Side-chain swaps in a minibinder against TorI

Target, the response regulator inhibitor for the tor operon (TorI) of Enterobacteriaceae: METMSTKQGRVNNDQLVDMKFITADSGMGDKWFYRLMSEGRFPRPIKLGRLSRWLAKDYYAWKDAQISNSAEEFEKRQREAFKRAEAKRSKHQKHVVGVA

Starting binder, 86 residues: SALMRAFQAFHRMLMRALEVEGRKARRRGNHERSRRYFRYKAEMKRKFDEVERMQRDGALERALVAAINKVGDEQFAVFDEIVDEM

The binder's first and third helices lie along a helical stretch of the target from Ser70 to Arg89, where Phe74 and Phe82 sit among alanines and polar, often basic, residues. All structures and binding changes here come from computation, not measurement. Each round swaps binder residues in the incumbent, the best design so far, and is compared with it. Swaps carry forward only when a variant becomes the incumbent.

Q: In the binder's third helix, Phe76 rests against target Phe74, Arg77 and Gln78, and Asp80 forms a salt bridge with target Arg84. What does F76L/D80N do?

A: The variant ranks lower and has no reliable modelled pose. A smaller hydrophobic surface, a lost charge or both could be responsible.

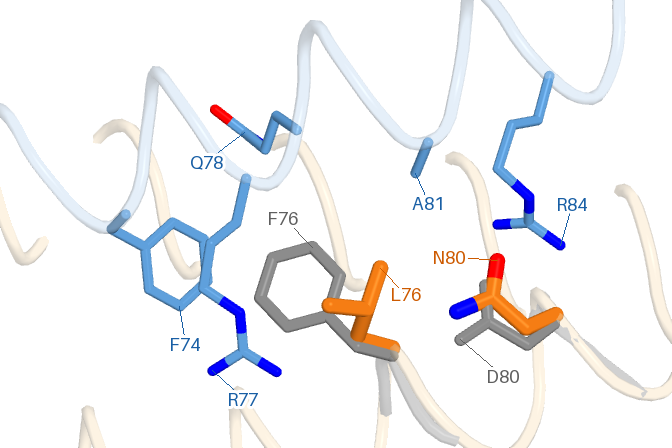
F76L/D80N, overlaid on the earlier pose, with old side chains gray, new ones orange, and target residues including Phe74, Arg77 and Arg84 blue. The close-ups each come from a single predicted structure, whose polar contacts are dashed; some don't hold up in repeat predictions, and the text doesn't count them.

Q: Binder Ala9, in the first helix, grazes target Gln78, while loop residue Leu60 has no lasting target contact. How does A9Q/L60E fare?

A: It ranks higher and becomes the incumbent. Gln9 hydrogen-bonds to target Gln78, and Glu60 finds no steady partner. Either swap could account for the gain.

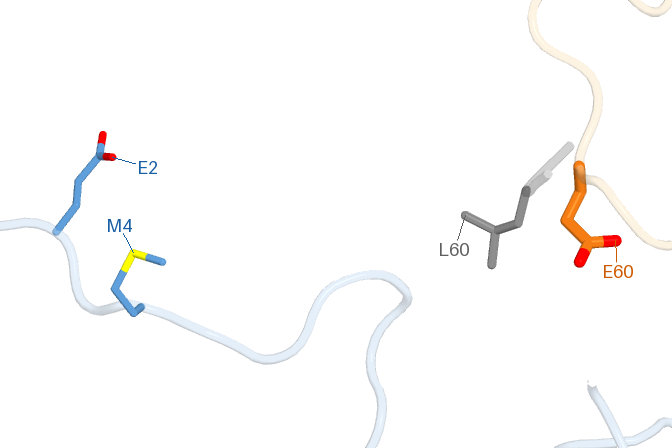
L60E, with target Glu2 and Met4.

Q: Leu3, in the binder's first helix, nestles against target Ser70, Ala71 and Phe74. What follows from L3Y?

A: Predicted binding weakens. The binder cannot be placed with confidence, perhaps because tyrosine's rigid ring is too bulky here.

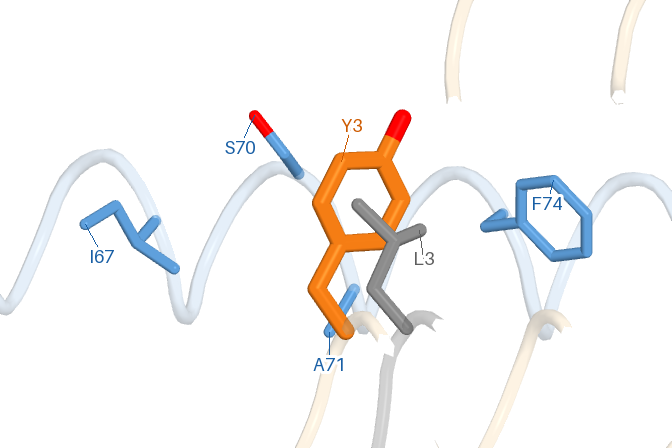
L3Y, with target Ser70, Ala71 and Phe74.

Q: Asn69, in the binder's third helix, only brushes target Ser70 and Phe74. What about N69T?

A: The rank is about the same. Thr69 makes no steady contact, suggesting that those light touches add little.

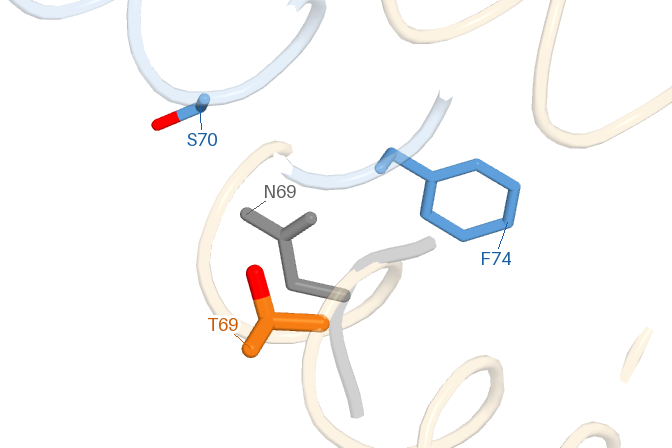
N69T, with target Ser70 and Phe74.

Q: Met86, at the binder's tail, lies against target Lys88 and Arg89. How does M86N compare?

A: It ranks lower, with an uncertain pose. Short, polar asparagine probably cannot cover the hydrocarbon stems of those basic side chains as methionine does.

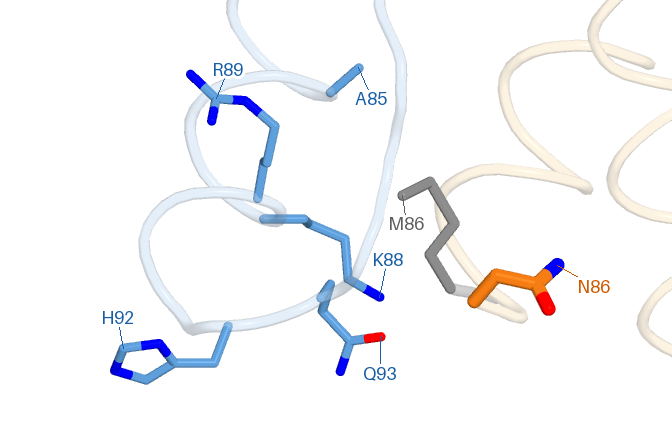
M86N, with target Ala85, Lys88 and Arg89.

Q: Binder Met13, in the first helix, touches target Phe82, and binder Asn69 skims target Ser70 and Phe74. What does M13F/N69Q do?

A: Predicted binding hardly changes. Phe13 keeps the Phe82 contact, and Gln69 hydrogen-bonds to target Ser70. Both swaps may be neutral, or their effects may cancel.

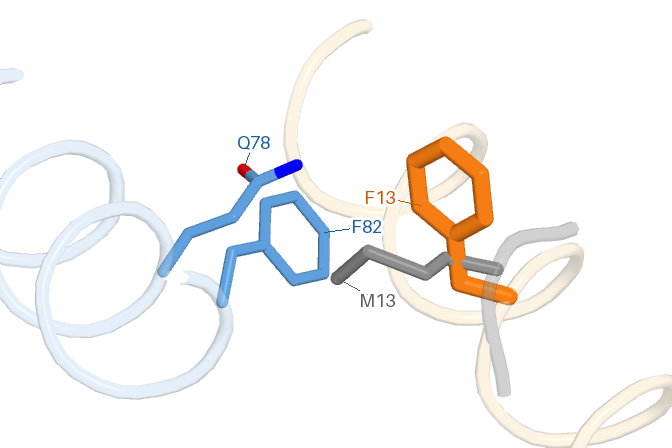
M13F, with target Gln78 and Phe82.

Q: Binder Asp80 pairs with target Arg84. What happens with D80I?

A: The design is predicted to bind more weakly, and no dependable pose emerges. Isoleucine cannot form the salt bridge, which is the likely cost.

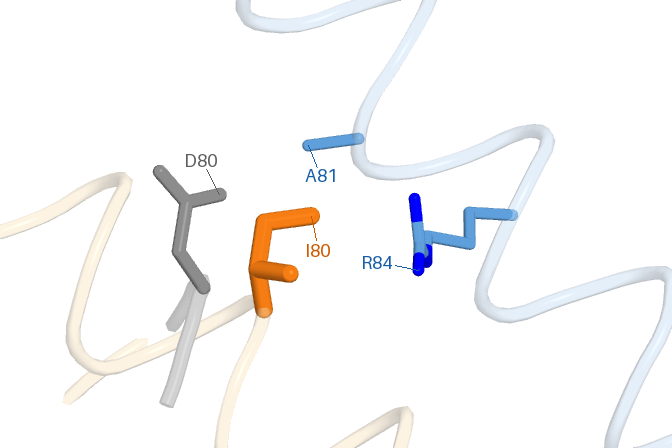
D80I, with target Ala81 and Arg84.

Q: Val83, in the binder's third helix, sits against target Arg84 and Ala85, and its backbone hydrogen-bonds to target Lys88. How does V83D fare?

A: It ranks far lower, without a trustworthy pose. Despite the basic neighbours, this spot seems to need nonpolar packing, and a carboxylate pressed against alanine would have to shed water.

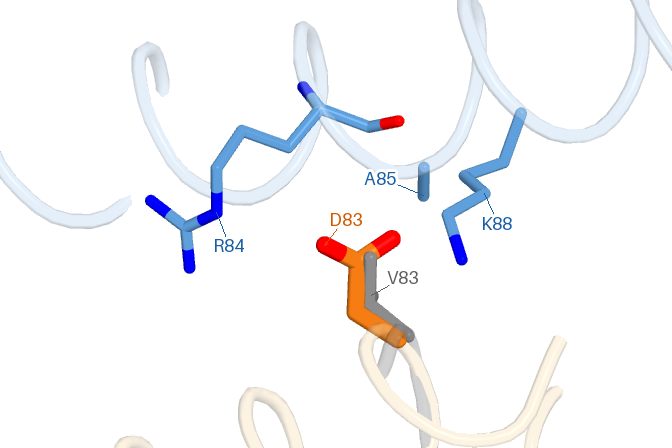
V83D, overlaid on the earlier pose, with target Arg84, Ala85 and Lys88.

Q: Binder Phe76 spans target Phe74, Arg77 and Gln78. What does F76V do?

A: Predicted binding is much weaker, and the pose is unresolved. Valine has less reach than phenylalanine or the leucine tried earlier, and suits helices less well, which may explain the steep drop.

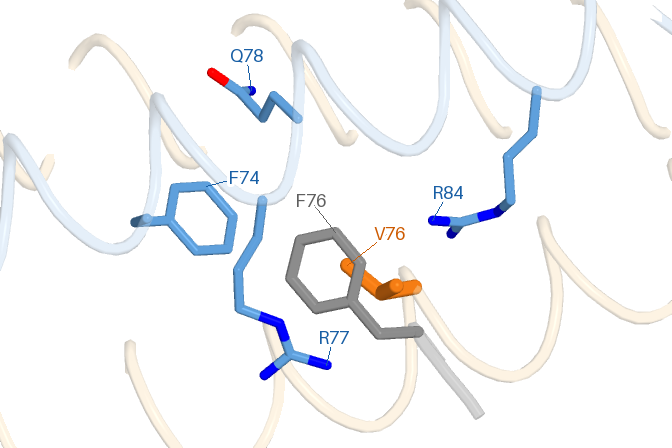
F76V, with target Phe74, Arg77 and Gln78.

Q: Binder Asp80 offers its negative charge to target Arg84. How does D80W compare?

A: The variant ranks lower and cannot be reliably positioned. Asparagine, isoleucine and tryptophan differ in shape but all lack the charge, pointing to the salt bridge as what matters.

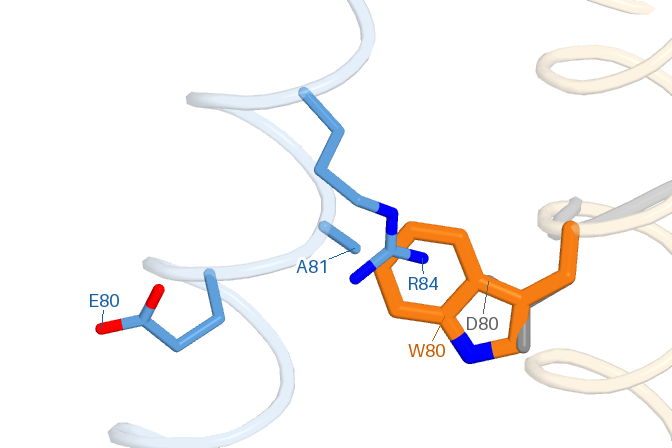
D80W, overlaid on the earlier pose, with target Glu80, Ala81 and Arg84.

Q: Arg62, early in the binder's third helix, hydrogen-bonds to the backbone of target Asp25 and Ser26. What follows from R62L?

A: Ranking far higher, this becomes the incumbent. Leu62 packs against target Trp32, Trp62, Lys63 and Gln66. Binder Glu60 now meets target Ser26 and Gly27, and binder Ala63 forms a backbone hydrogen bond with Ser26, though binder Met86 leaves target Arg89. Leucine probably buries an aromatic patch that arginine leaves unused.

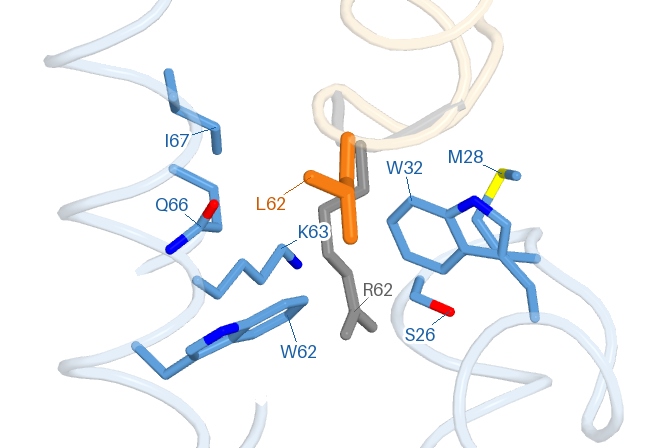
R62L, with the old binder overlaid on the new pose, and target Trp32, Trp62, Lys63 and Gln66.

Q: Glu60, in the binder's loop, leans on target Ser26 and Gly27. What does E60G do?

A: It is predicted to bind more tightly and takes over as incumbent. Gly60 only grazes target Asp25, Ser26 and Gly27, but binder Glu61 gains a salt bridge with target Lys63. Binder Leu62 adds a backbone hydrogen bond with target Ser26 and packing on target Ile67. Glycine may let its neighbours settle closer.

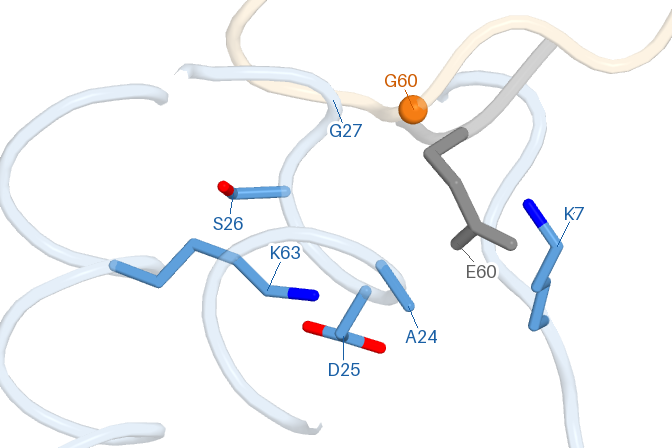
E60G, with target Asp25, Ser26, Gly27 and Lys63.

Q: Binder Gln9 hydrogen-bonds to target Gln78. How does Q9S fare?

A: The two designs rank about level, so Gln9 stays. Ser9 scarcely reaches Gln78, suggesting that the bond is worth little.

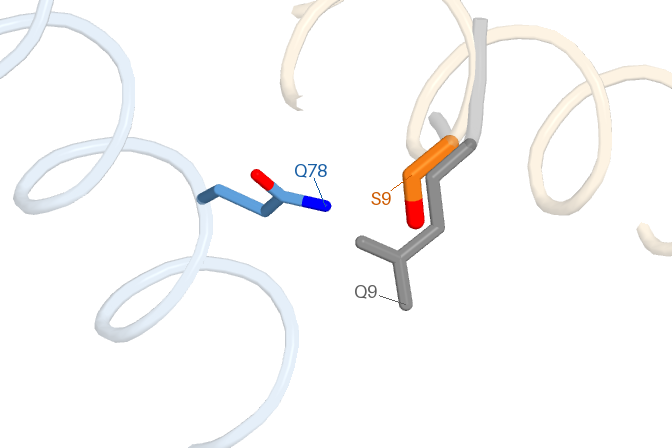
Q9S, with target Gln78.

Q: Ser1, at the binder's tip, has no steady partner, and Phe7, in its first helix, touches target Phe74. What about S1H/F7K?

A: The pair ranks lower. His1 stays free and Lys7 still touches Phe74, but binder Ile68 loses that ring. New contacts from binder Asn69 to target Ser70 and binder Phe76 to target Ala81 apparently do not compensate. A charge in this hydrophobic cluster is a plausible cause, though neither swap is tested alone.

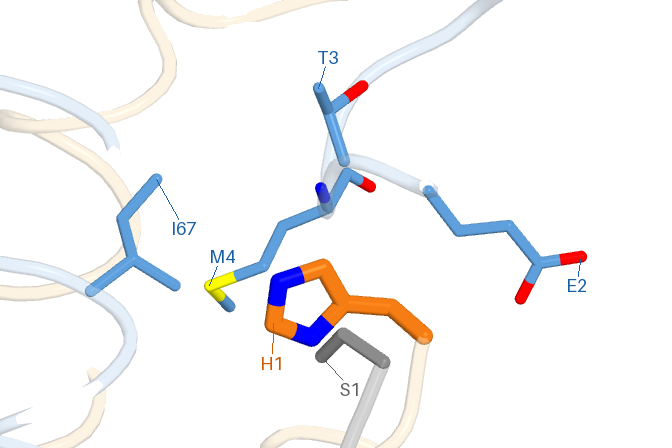
S1H, with target Glu2, Thr3, Met4 and Ile67.

Q: Binder Ala6, in the first helix, contacts target Phe74, and binder Asp73, in the third, forms a salt bridge with target Arg77. What does A6Y/D73Y do?

A: Predicted binding holds about steady. Tyr6 lies against target Ala71, Phe74 and Glu75, and Tyr73 against Arg77, which now pairs with binder Asp80. Binder Phe10 trades target Phe74 for Ala81. The new contacts may offset the lost ones.

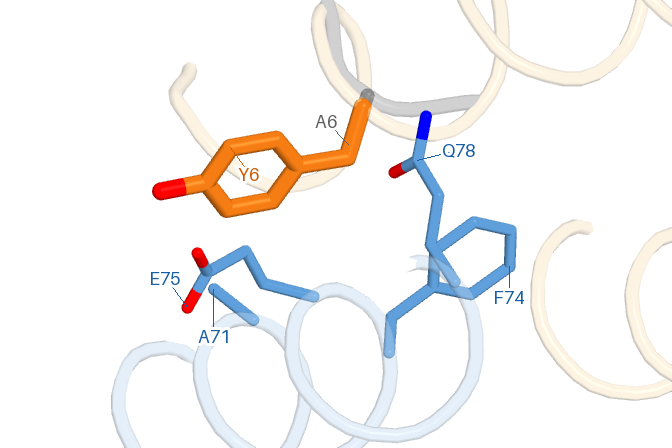
A6Y, with target Ala71, Phe74 and Glu75.

Q: Binder Gly60 lightly touches target Asp25, Ser26 and Gly27. How does G60N compare?

A: It ranks far lower. Asn60 hydrogen-bonds to the Asp25 backbone, but binder Leu62 loses its backbone bond with target Ser26 and its packing on target Met28 and Trp32. Like glutamate, asparagine seems to hinder the seating of Leu62, perhaps through loop shape more than size.

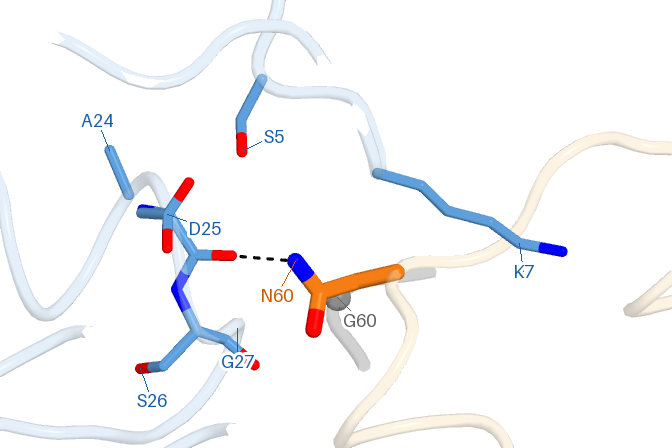
G60N, with target Asp25, Ser26 and Gly27.

The best design overall carries A9Q/L60G/R62L relative to the start and ranks far higher than it: SALMRAFQQFHRMLMRALEVEGRKARRRGNHERSRRYFRYKAEMKRKFDEVERMQRDGAGELALVAAINKVGDEQFAVFDEIVDEM

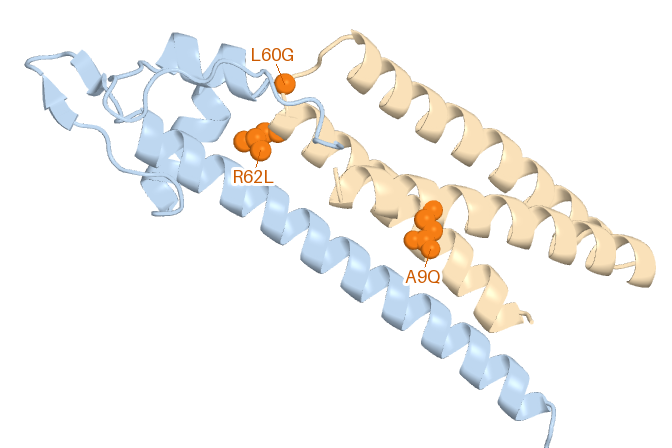
The final complex, with the target pale blue, the binder pale orange and side chains that differ from the start as orange spheres.

The predictions favor a binder that covers both the target's tryptophan patch and its long helical stretch. At the patch, they favor leucine at binder position 62, with glycine at 60 apparently letting the neighbouring backbone bond to target Ser26 and binder Glu61 reach target Lys63.

Along the helix, they favor nonpolar binder side chains of fitting size: leucine at 3, phenylalanine at 76, valine at 83, methionine at 86 and, less certainly, phenylalanine at 7. Aspartate is preferred at 80, opposite target Arg84. Binder Phe10 and Phe79 also line the interface but are untested. Positions 9 and 69 tolerate the swaps tried, as do 6, 13 and 73 within paired swaps.

The predictions disfavor tyrosine at 3, asparagine at 60 or 86, a smaller residue at 76, an uncharged one at 80 and an acid at 83. An added hydrogen bond is no guarantee of tighter predicted binding, especially when it disturbs the packing nearby.